Side-chain swaps in a minibinder against a tail specific protease N-terminal domain-containing protein

The starting design was a 63-residue, three-helix minibinder set against a tail specific protease N-terminal domain-containing protein, whose sequence here may cover just one domain. All structures and effects below were predicted, and none rests on a binding measurement.

Target sequence: MNRTKLIHLFSVTLFFTVSFSSVYAQETKESGNDLLLKETIYKENKIKVLNFSLKEFDALFFEYFDKKSNPGLILTKEEYYKYTIKIAAFSDRLAALYPAEKEIAAANKKKWFAETYEDYLVYKASQKK

Starting design: SSRQHLVRFAKIVRHKNPKITDEEIQEIADLMMEDMEERGIDPSLPASFYNYMAQVYDEVMSQ

Predicted starting complex, target first:
């Protein structure tokens, strides 16, 4: 299989356009540990997300990547964790609905919950270059 | 079916990039199905599908 061809074609057809817009980067105060914010967002959204259909989750999941890939947009810390923590929370529903994927879903939850706003800002800084 | 997830993906792609042709969407879908099959990933299983999609997006965005 030609994965290089897939990545190239995906890049050209899905992310070919950069909309220019003047968006001031809002620097958030540095925080090495956002656990309380993540737990708050998780608790506030858990029940709603656990009731998502796959269609509703598709919208959340792909909207995140659309915004992450947009060089003219930098999410605030709260906005960022509202995406990643909701995605993490949905993994519990996937584990319940698809028991054969229980271990994969648990790993996905841990990965998404562990994402940090600091890493996001590093990526956004590299993207603007 | 296993293509159900790719149909939902295609609808999102067309909404964001209306210039994309049906042929381009189909070629990307075919390459993704082949890539997942080669890696032993069953695209009809949602956790595996979303994990795969996140990996592809991250790789594309790192270009």
């Amino acid at each position: 299989m030609n994965r290089t061809k897939l990545i190239h074609l995906f890049s050209v057809t899905l992310f070919f356009t950069v909309s220019f817009s003047s968006v001031y980067a809002q620097e958030t105060k540095e925080s090495g540990n956002d656990l309380l914010l993540k737990e708050t967002i998780y608790k506030e959204n858990k029940i709603k997300v656990l009731n998502f259909s796959l269609k509703e989750f598709d919208a959340l999941f792909f909207e995140y990547f659309d915004k992450k890939s947009n060089p003219g947009l930098i999410l605030t810390k709260e906005e960022y964790y509202k995406y990643t923590i909701k995605i993490a929370a949905f993994s519990d529903r996937l584990a319940a609905l698809y028991p054969a994927e229980k271990e994969i879903a648990a790993a996905n939850k841990k990965k998404w919950f562990a994402e940090t706003y600091e890493d996001y800002l590093v990526y956004k800084a590299s993207q603007k270059k | 079916s296993s293509r159900q997830h790719l149909v939902r993906f295609a609808k999102i792609v067309r909404h964001k990039n209306p210039k994309i042709t049906d042929e381009e969407i189909q070629e990307i879908a075919d390459l993704m199905m082949e890539d997942m099959e080669e890696r032993g990933i069953d695209p009809s299983l949602p956790a595996s599908f979303y994990n795969y999609m996140a990996q592809v997006y991250d790789e594309v965005m790192s270009q």

Binder helix 3 lay along an aromatic face of the target, with its Tyr50, Met53, Ala54 and Tyr57 covering target Phe57, Phe61, Phe62 and Phe65. At the start of that helix, Pro46, Ala47 and Ser48 sat against target Leu94, Tyr98, Glu101 and Asn108. From helix 1, Arg8 and Lys16 formed salt bridges with target Asp58 and Asp66, while helix 2 leaned on the target's N-terminal stretch. Each variant was made from the baseline, meaning the best design so far, and compared with it.

The Leu45Asn substitution was predicted to enhance affinity for the target. This position, in the loop before helix 3, touched target Glu101 with either side chain, and a polar amide may suit that acidic neighbour better than leucine. The binder also shifted, its His5 gaining a hydrogen bond to target Asp58 and its Phe9 leaving target Phe10, so the benefit may not have been local. The variant became the baseline.

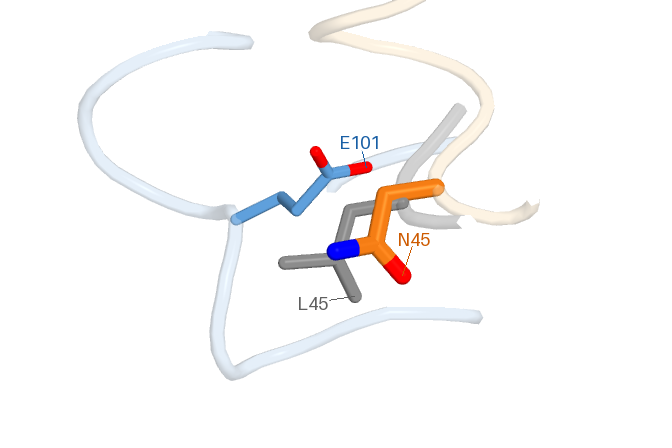
Leu45Asn beside target Glu101, with the old side chain in gray, the new one in orange and target residues in blue. The close-ups each come from a single predicted structure, whose polar contacts are dashed; the text goes by what most predictions agree on, which may be fewer bonds.

Our model suggested that His15Arg enhanced recognition of the target. Histidine, late in helix 1, had only rested against target Ser69. Arginine hydrogen-bonded to that serine and to the backbone of target Asp66, formed a salt bridge with Asp66 and reached target Asn70. Its length and hydrogen-bond donors probably suited this polar helix end. The swap was kept.

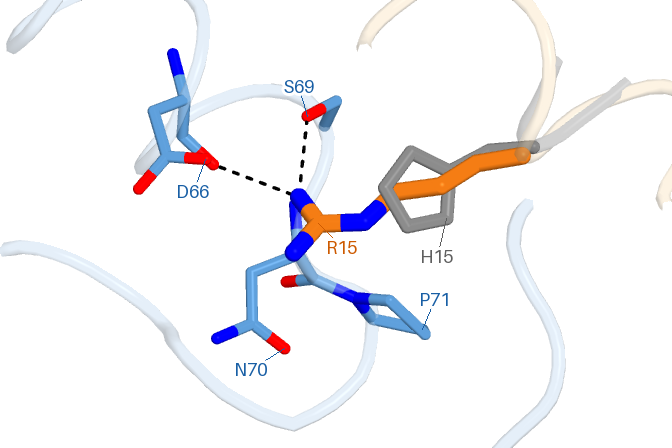
His15Arg with target Asp66, Ser69 and Asn70.

The Asn51Ser change was computed to be neutral for binding. In helix 3, asparagine's packing against target Asn108 gave way to a serine hydrogen bond with the same residue, apparently an even trade. The baseline kept Asn51.

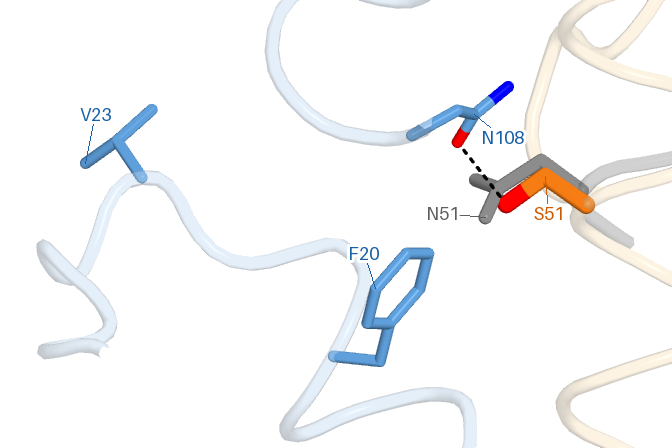
Asn51Ser with target Phe20, Val23 and Asn108.

In a quick modelling pass, Pro46Gln seemed to hurt binding. Glutamine retained proline's contacts with target Leu54, Leu94 and Tyr98 and added a backbone hydrogen bond to target Glu101. However, binder Ser48 lost its own backbone bond to Glu101, and binder Arg8 lost its salt bridge. Rigid, nonpolar proline may better shape the start of helix 3 against this hydrophobic patch, and it stayed.

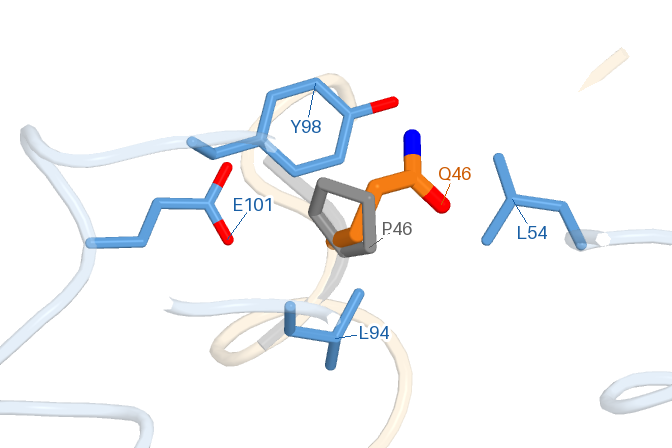
Pro46Gln among target Leu54, Leu94, Tyr98 and Glu101.

Judged against the baseline, Asp35Asn conferred no change in predicted binding. By now this helix 2 aspartate had no stable partner on the target. Asparagine touched target Leu14 as the binder moved, but neither that contact nor removing the charge brought an evident advantage, and the swap was dropped.

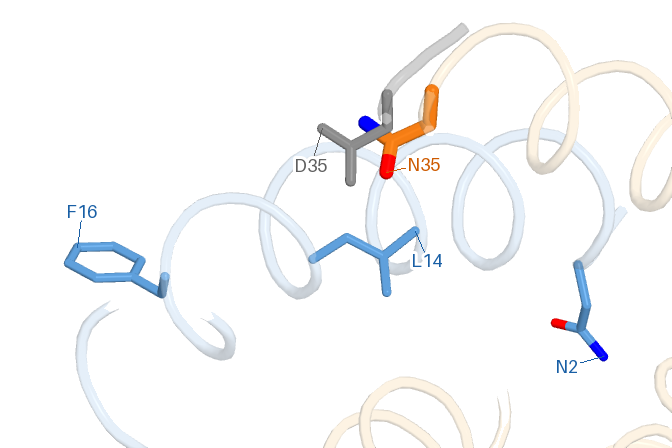
Asp35Asn with target Asn2, Leu14 and Phe16.

The Glu59Ala substitution was neutral with respect to predicted affinity. Late in helix 3, a hydrogen bond to target Thr17 was exchanged for packing against target Thr13, and binder Met32 gained contact with target Phe10. The glutamate's bond thus looked replaceable. The baseline was unchanged.

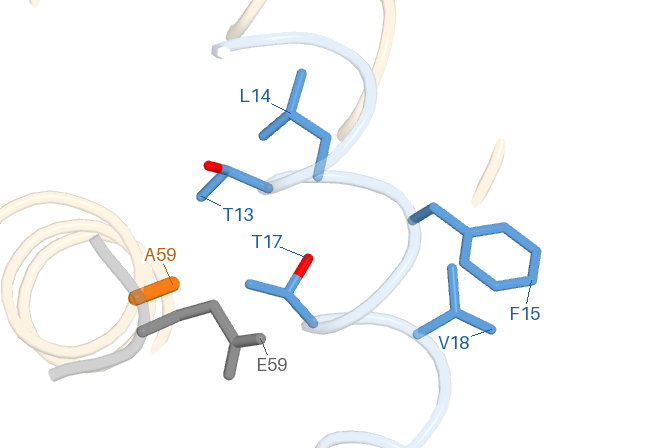
Glu59Ala near target Thr13, Leu14, Phe15 and Thr17.

Our model suggested that Arg8His did not affect recognition of the target. The pose moved, and histidine kept this helix 1 position against target Phe62 while giving up the salt bridge to target Asp58. That ion pair therefore seemed to contribute little. Arg8 remained in the binder.

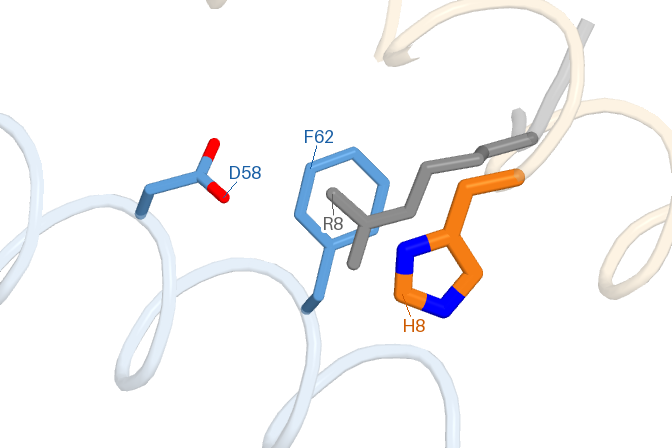
Arg8His with target Asp58 and Phe62.

The Ala47Lys change was predicted to hurt binding severely. Alanine had nestled against target Glu101 and Ala105, its backbone hydrogen-bonded to target Glu101 and Asn108. Lysine spread across target Leu94, Ile104, Ala105 and Asn108 but lost both bonds, and the backbone bond from binder Ser48 to Glu101 went too. The long side chain probably kept helix 3 from seating closely. It was rejected.

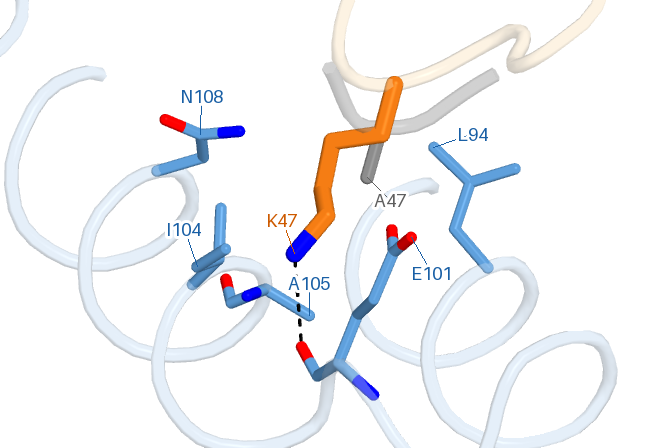
Ala47Lys among target Leu94, Glu101, Ile104, Ala105 and Asn108.

On a quick computational pass, Val60Lys seemed to hurt binding badly. Valine, near the end of helix 3, had no persistent target contact in this baseline. Lysine lay against target Phe15 and Phe16 in an altered pose, and binder Arg15 lost its packing against target Ser69 and Asn70. A charge beside such a hydrophobic stretch may have favored a poorer overall fit. Valine was retained.

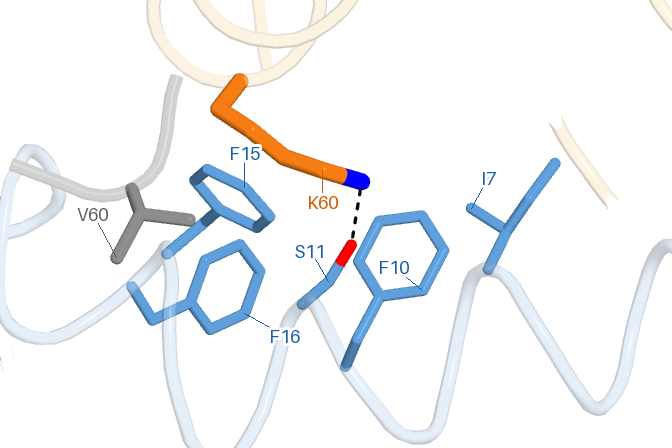
Val60Lys with target Phe10, Phe15 and Phe16, the old binder laid onto the new pose.

Judged against the baseline, Phe9Leu conferred improved binding in the model. The helix 1 phenylalanine had pressed against target Phe62, which leucine only grazed. Binder His5 gained packing against target Asp58, while binder Arg8 lost its salt bridge and binder Ile12 left Phe62. A smaller hydrophobic residue may have eased crowding, though the contacts did not clearly explain the gain. The swap joined the baseline.

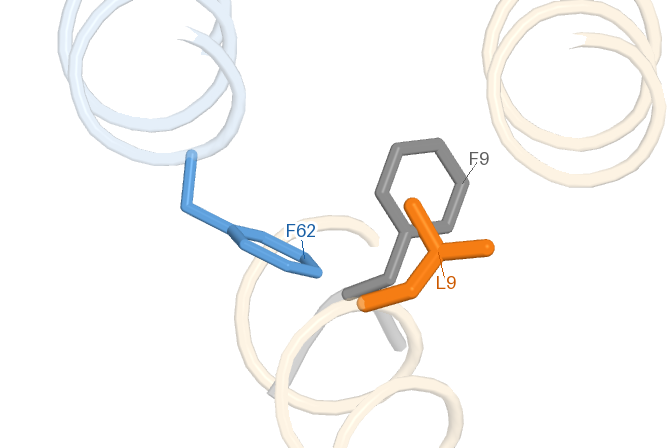
Phe9Leu beside target Phe62.

The Ala10Glu substitution sharply reduced predicted affinity for the target. Neither side chain at this helix 1 position made lasting contact with the target, yet the binder shifted. Its His5 came away from target Asp58 and Phe62 as its Arg8 returned to Asp58. The effect was presumably indirect, perhaps from a larger, charged residue disturbing the binder's own packing. Alanine stayed.

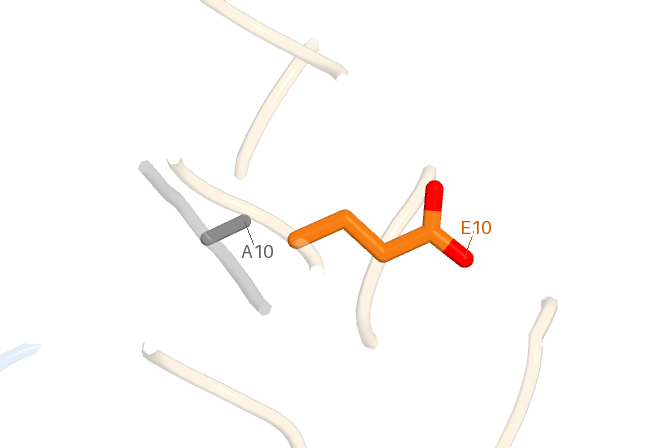
Ala10Glu, with the old binder laid onto the new pose and no target residue near enough to draw.

Our model suggested that His5Ser left recognition of the target unaffected. Serine, early in helix 1, still touched target Phe62 but lost histidine's hydrogen bond and packing with target Asp58. New contacts from binder Ile12 to target Phe62 and binder Ala54 to target Phe61 may have compensated. The swap was not carried forward.

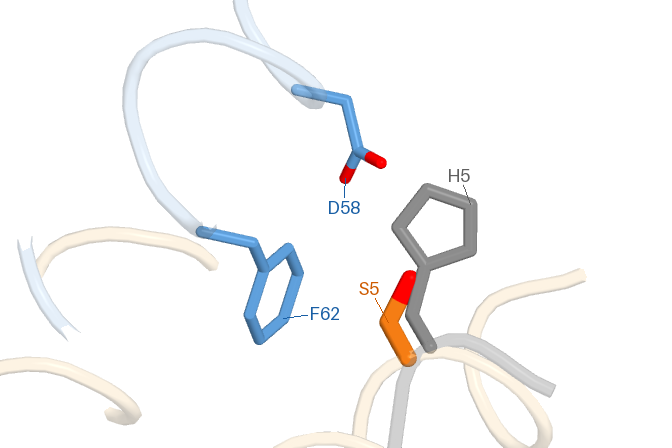
His5Ser with target Asp58 and Phe62.

The Asn51Ser change, made this time with Leu9 in the binder, was predicted to be neutral for binding. Serine merely brushed target Asn108, where asparagine had packed, suggesting that little depended on this side-chain contact. The baseline stood.

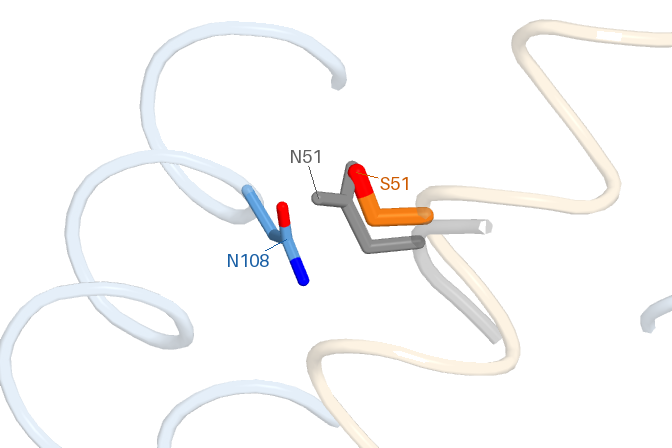
Asn51Ser beside target Asn108.

A quick pass on Ile12Tyr pointed to a large loss in modelled binding. Isoleucine had extended from helix 1 to target Phe65 and Asp66. Tyrosine kept Asp66 but traded Phe65 for target Phe62, and the displaced binder lost the contacts of its His5. The ring was probably too bulky for the space that isoleucine filled, and the variant was discarded.

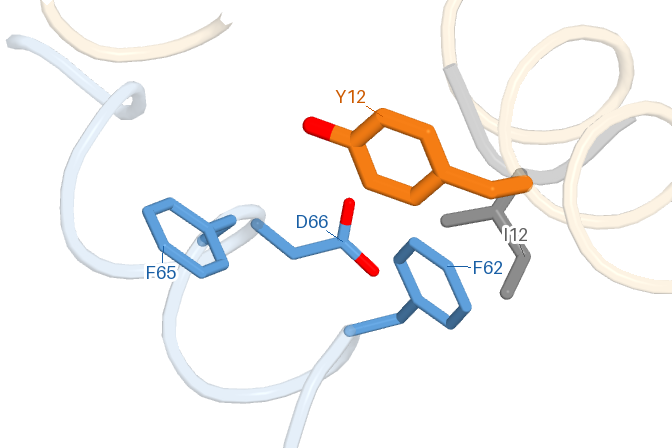
Ile12Tyr with target Phe62, Phe65 and Asp66, the old binder laid onto the new pose.

Compared with the baseline, Val13Met conferred no change in computed binding. Both side chains reached from helix 1 to target Phe10, which seemed to accept a branched or a longer, flexible hydrophobic partner equally. The binder kept Val13.

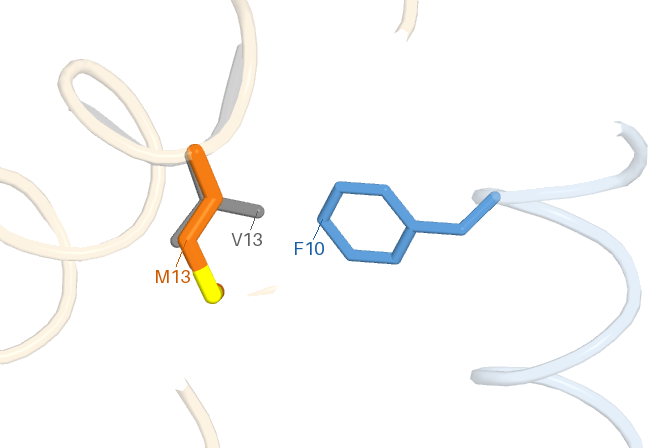
Val13Met beside target Phe10.

The Tyr57Glu substitution was predicted to reduce affinity greatly. The helix 3 tyrosine had lain among target Phe65, Lys68, Ser69 and Tyr123, hydrogen-bonding to Tyr123 and the Ser69 backbone. In a changed pose, glutamate formed a salt bridge with Lys68 and met target Tyr64 and Trp112, but also sat near the negative charge of target Glu115. The new ion pair apparently could not offset that repulsion and the missing ring. Tyrosine was retained.

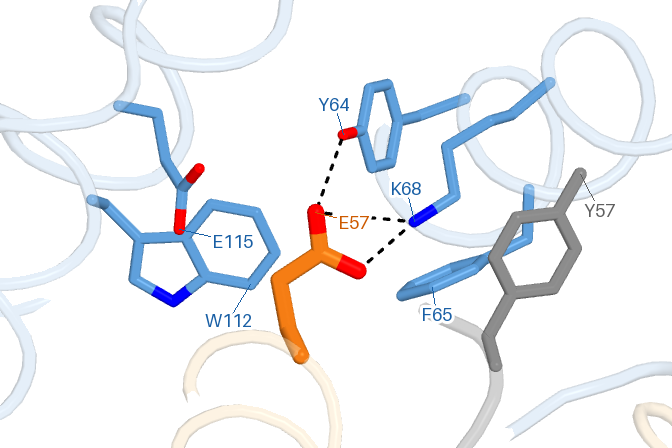
Tyr57Glu with target Tyr64, Phe65, Lys68, Trp112 and Glu115, the old binder laid onto the new pose.

Our model suggested that Arg15Lys did not alter recognition of the target. Lysine preserved the hydrogen bonds to target Ser69 and the Asp66 backbone, without the salt bridge or the contact with target Asn70. Since histidine had made neither bond, reaching those two partners probably mattered more than ion pairing. Arginine stayed in the baseline.

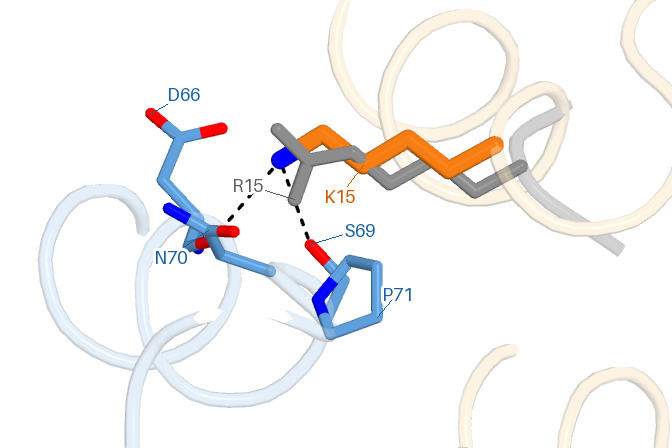
Arg15Lys with target Asp66, Ser69 and Asn70.

The Arg14Glu change came out neutral for predicted binding. This helix 1 arginine had no regular target partner, and glutamate only skimmed target Lys5. The position seemed peripheral enough to tolerate a charge reversal. The swap was not adopted.

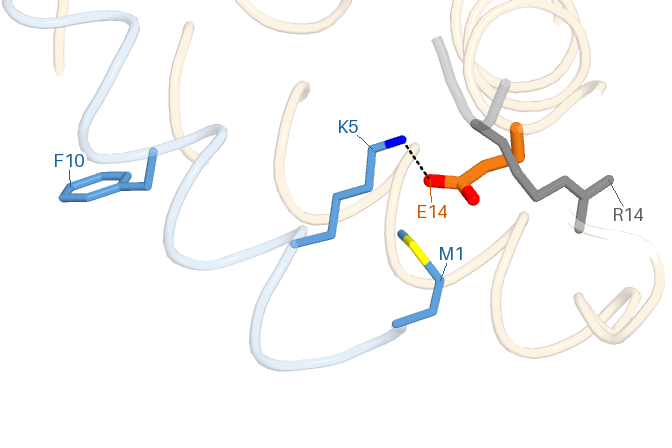
Arg14Glu with target Met1, Lys5 and Phe10.

The best design overall carried Leu45Asn + His15Arg + Phe9Leu. It was predicted to bind far better than the starting design, and its interface was modelled with confidence.

Final design: SSRQHLVRLAKIVRRKNPKITDEEIQEIADLMMEDMEERGIDPSNPASFYNYMAQVYDEVMSQ

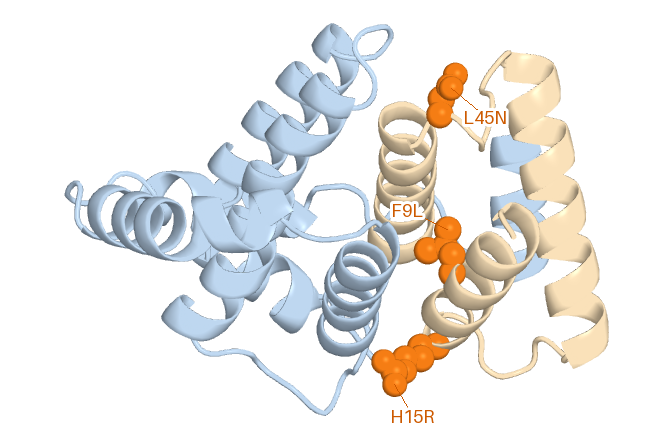
The final complex, with the target in pale blue, the binder in pale orange and the side chains changed by Leu45Asn + His15Arg + Phe9Leu as orange spheres.

Taken together, the predictions favored a binder anchored through helix 3. At its start they preferred proline at 46 against target Leu94 and Tyr98, and a small residue at 47 that let the backbone hydrogen-bond to target Glu101 and Asn108, with asparagine rather than leucine at 45. Further along, they favored tyrosine at 57, offering both a ring and a hydroxyl to the site around target Phe65, Ser69 and Tyr123. Binder Tyr50, Met53 and Ala54 covered the aromatic face, and binder Asp58 paired with target Lys68, though none of these four was varied.

On helix 1, the predictions favored arginine or lysine at 15 to reach target Asp66 and Ser69, and medium aliphatic residues over aromatic ones at 9 and 12. Binder positions 5, 8, 13, 14, 35, 51 and 59 tolerated the swaps tried. The changes to avoid were added bulk at 12 or 47, glutamine at 46, glutamate at 10 or 57, and lysine at 60, even where they offered new contacts with the target.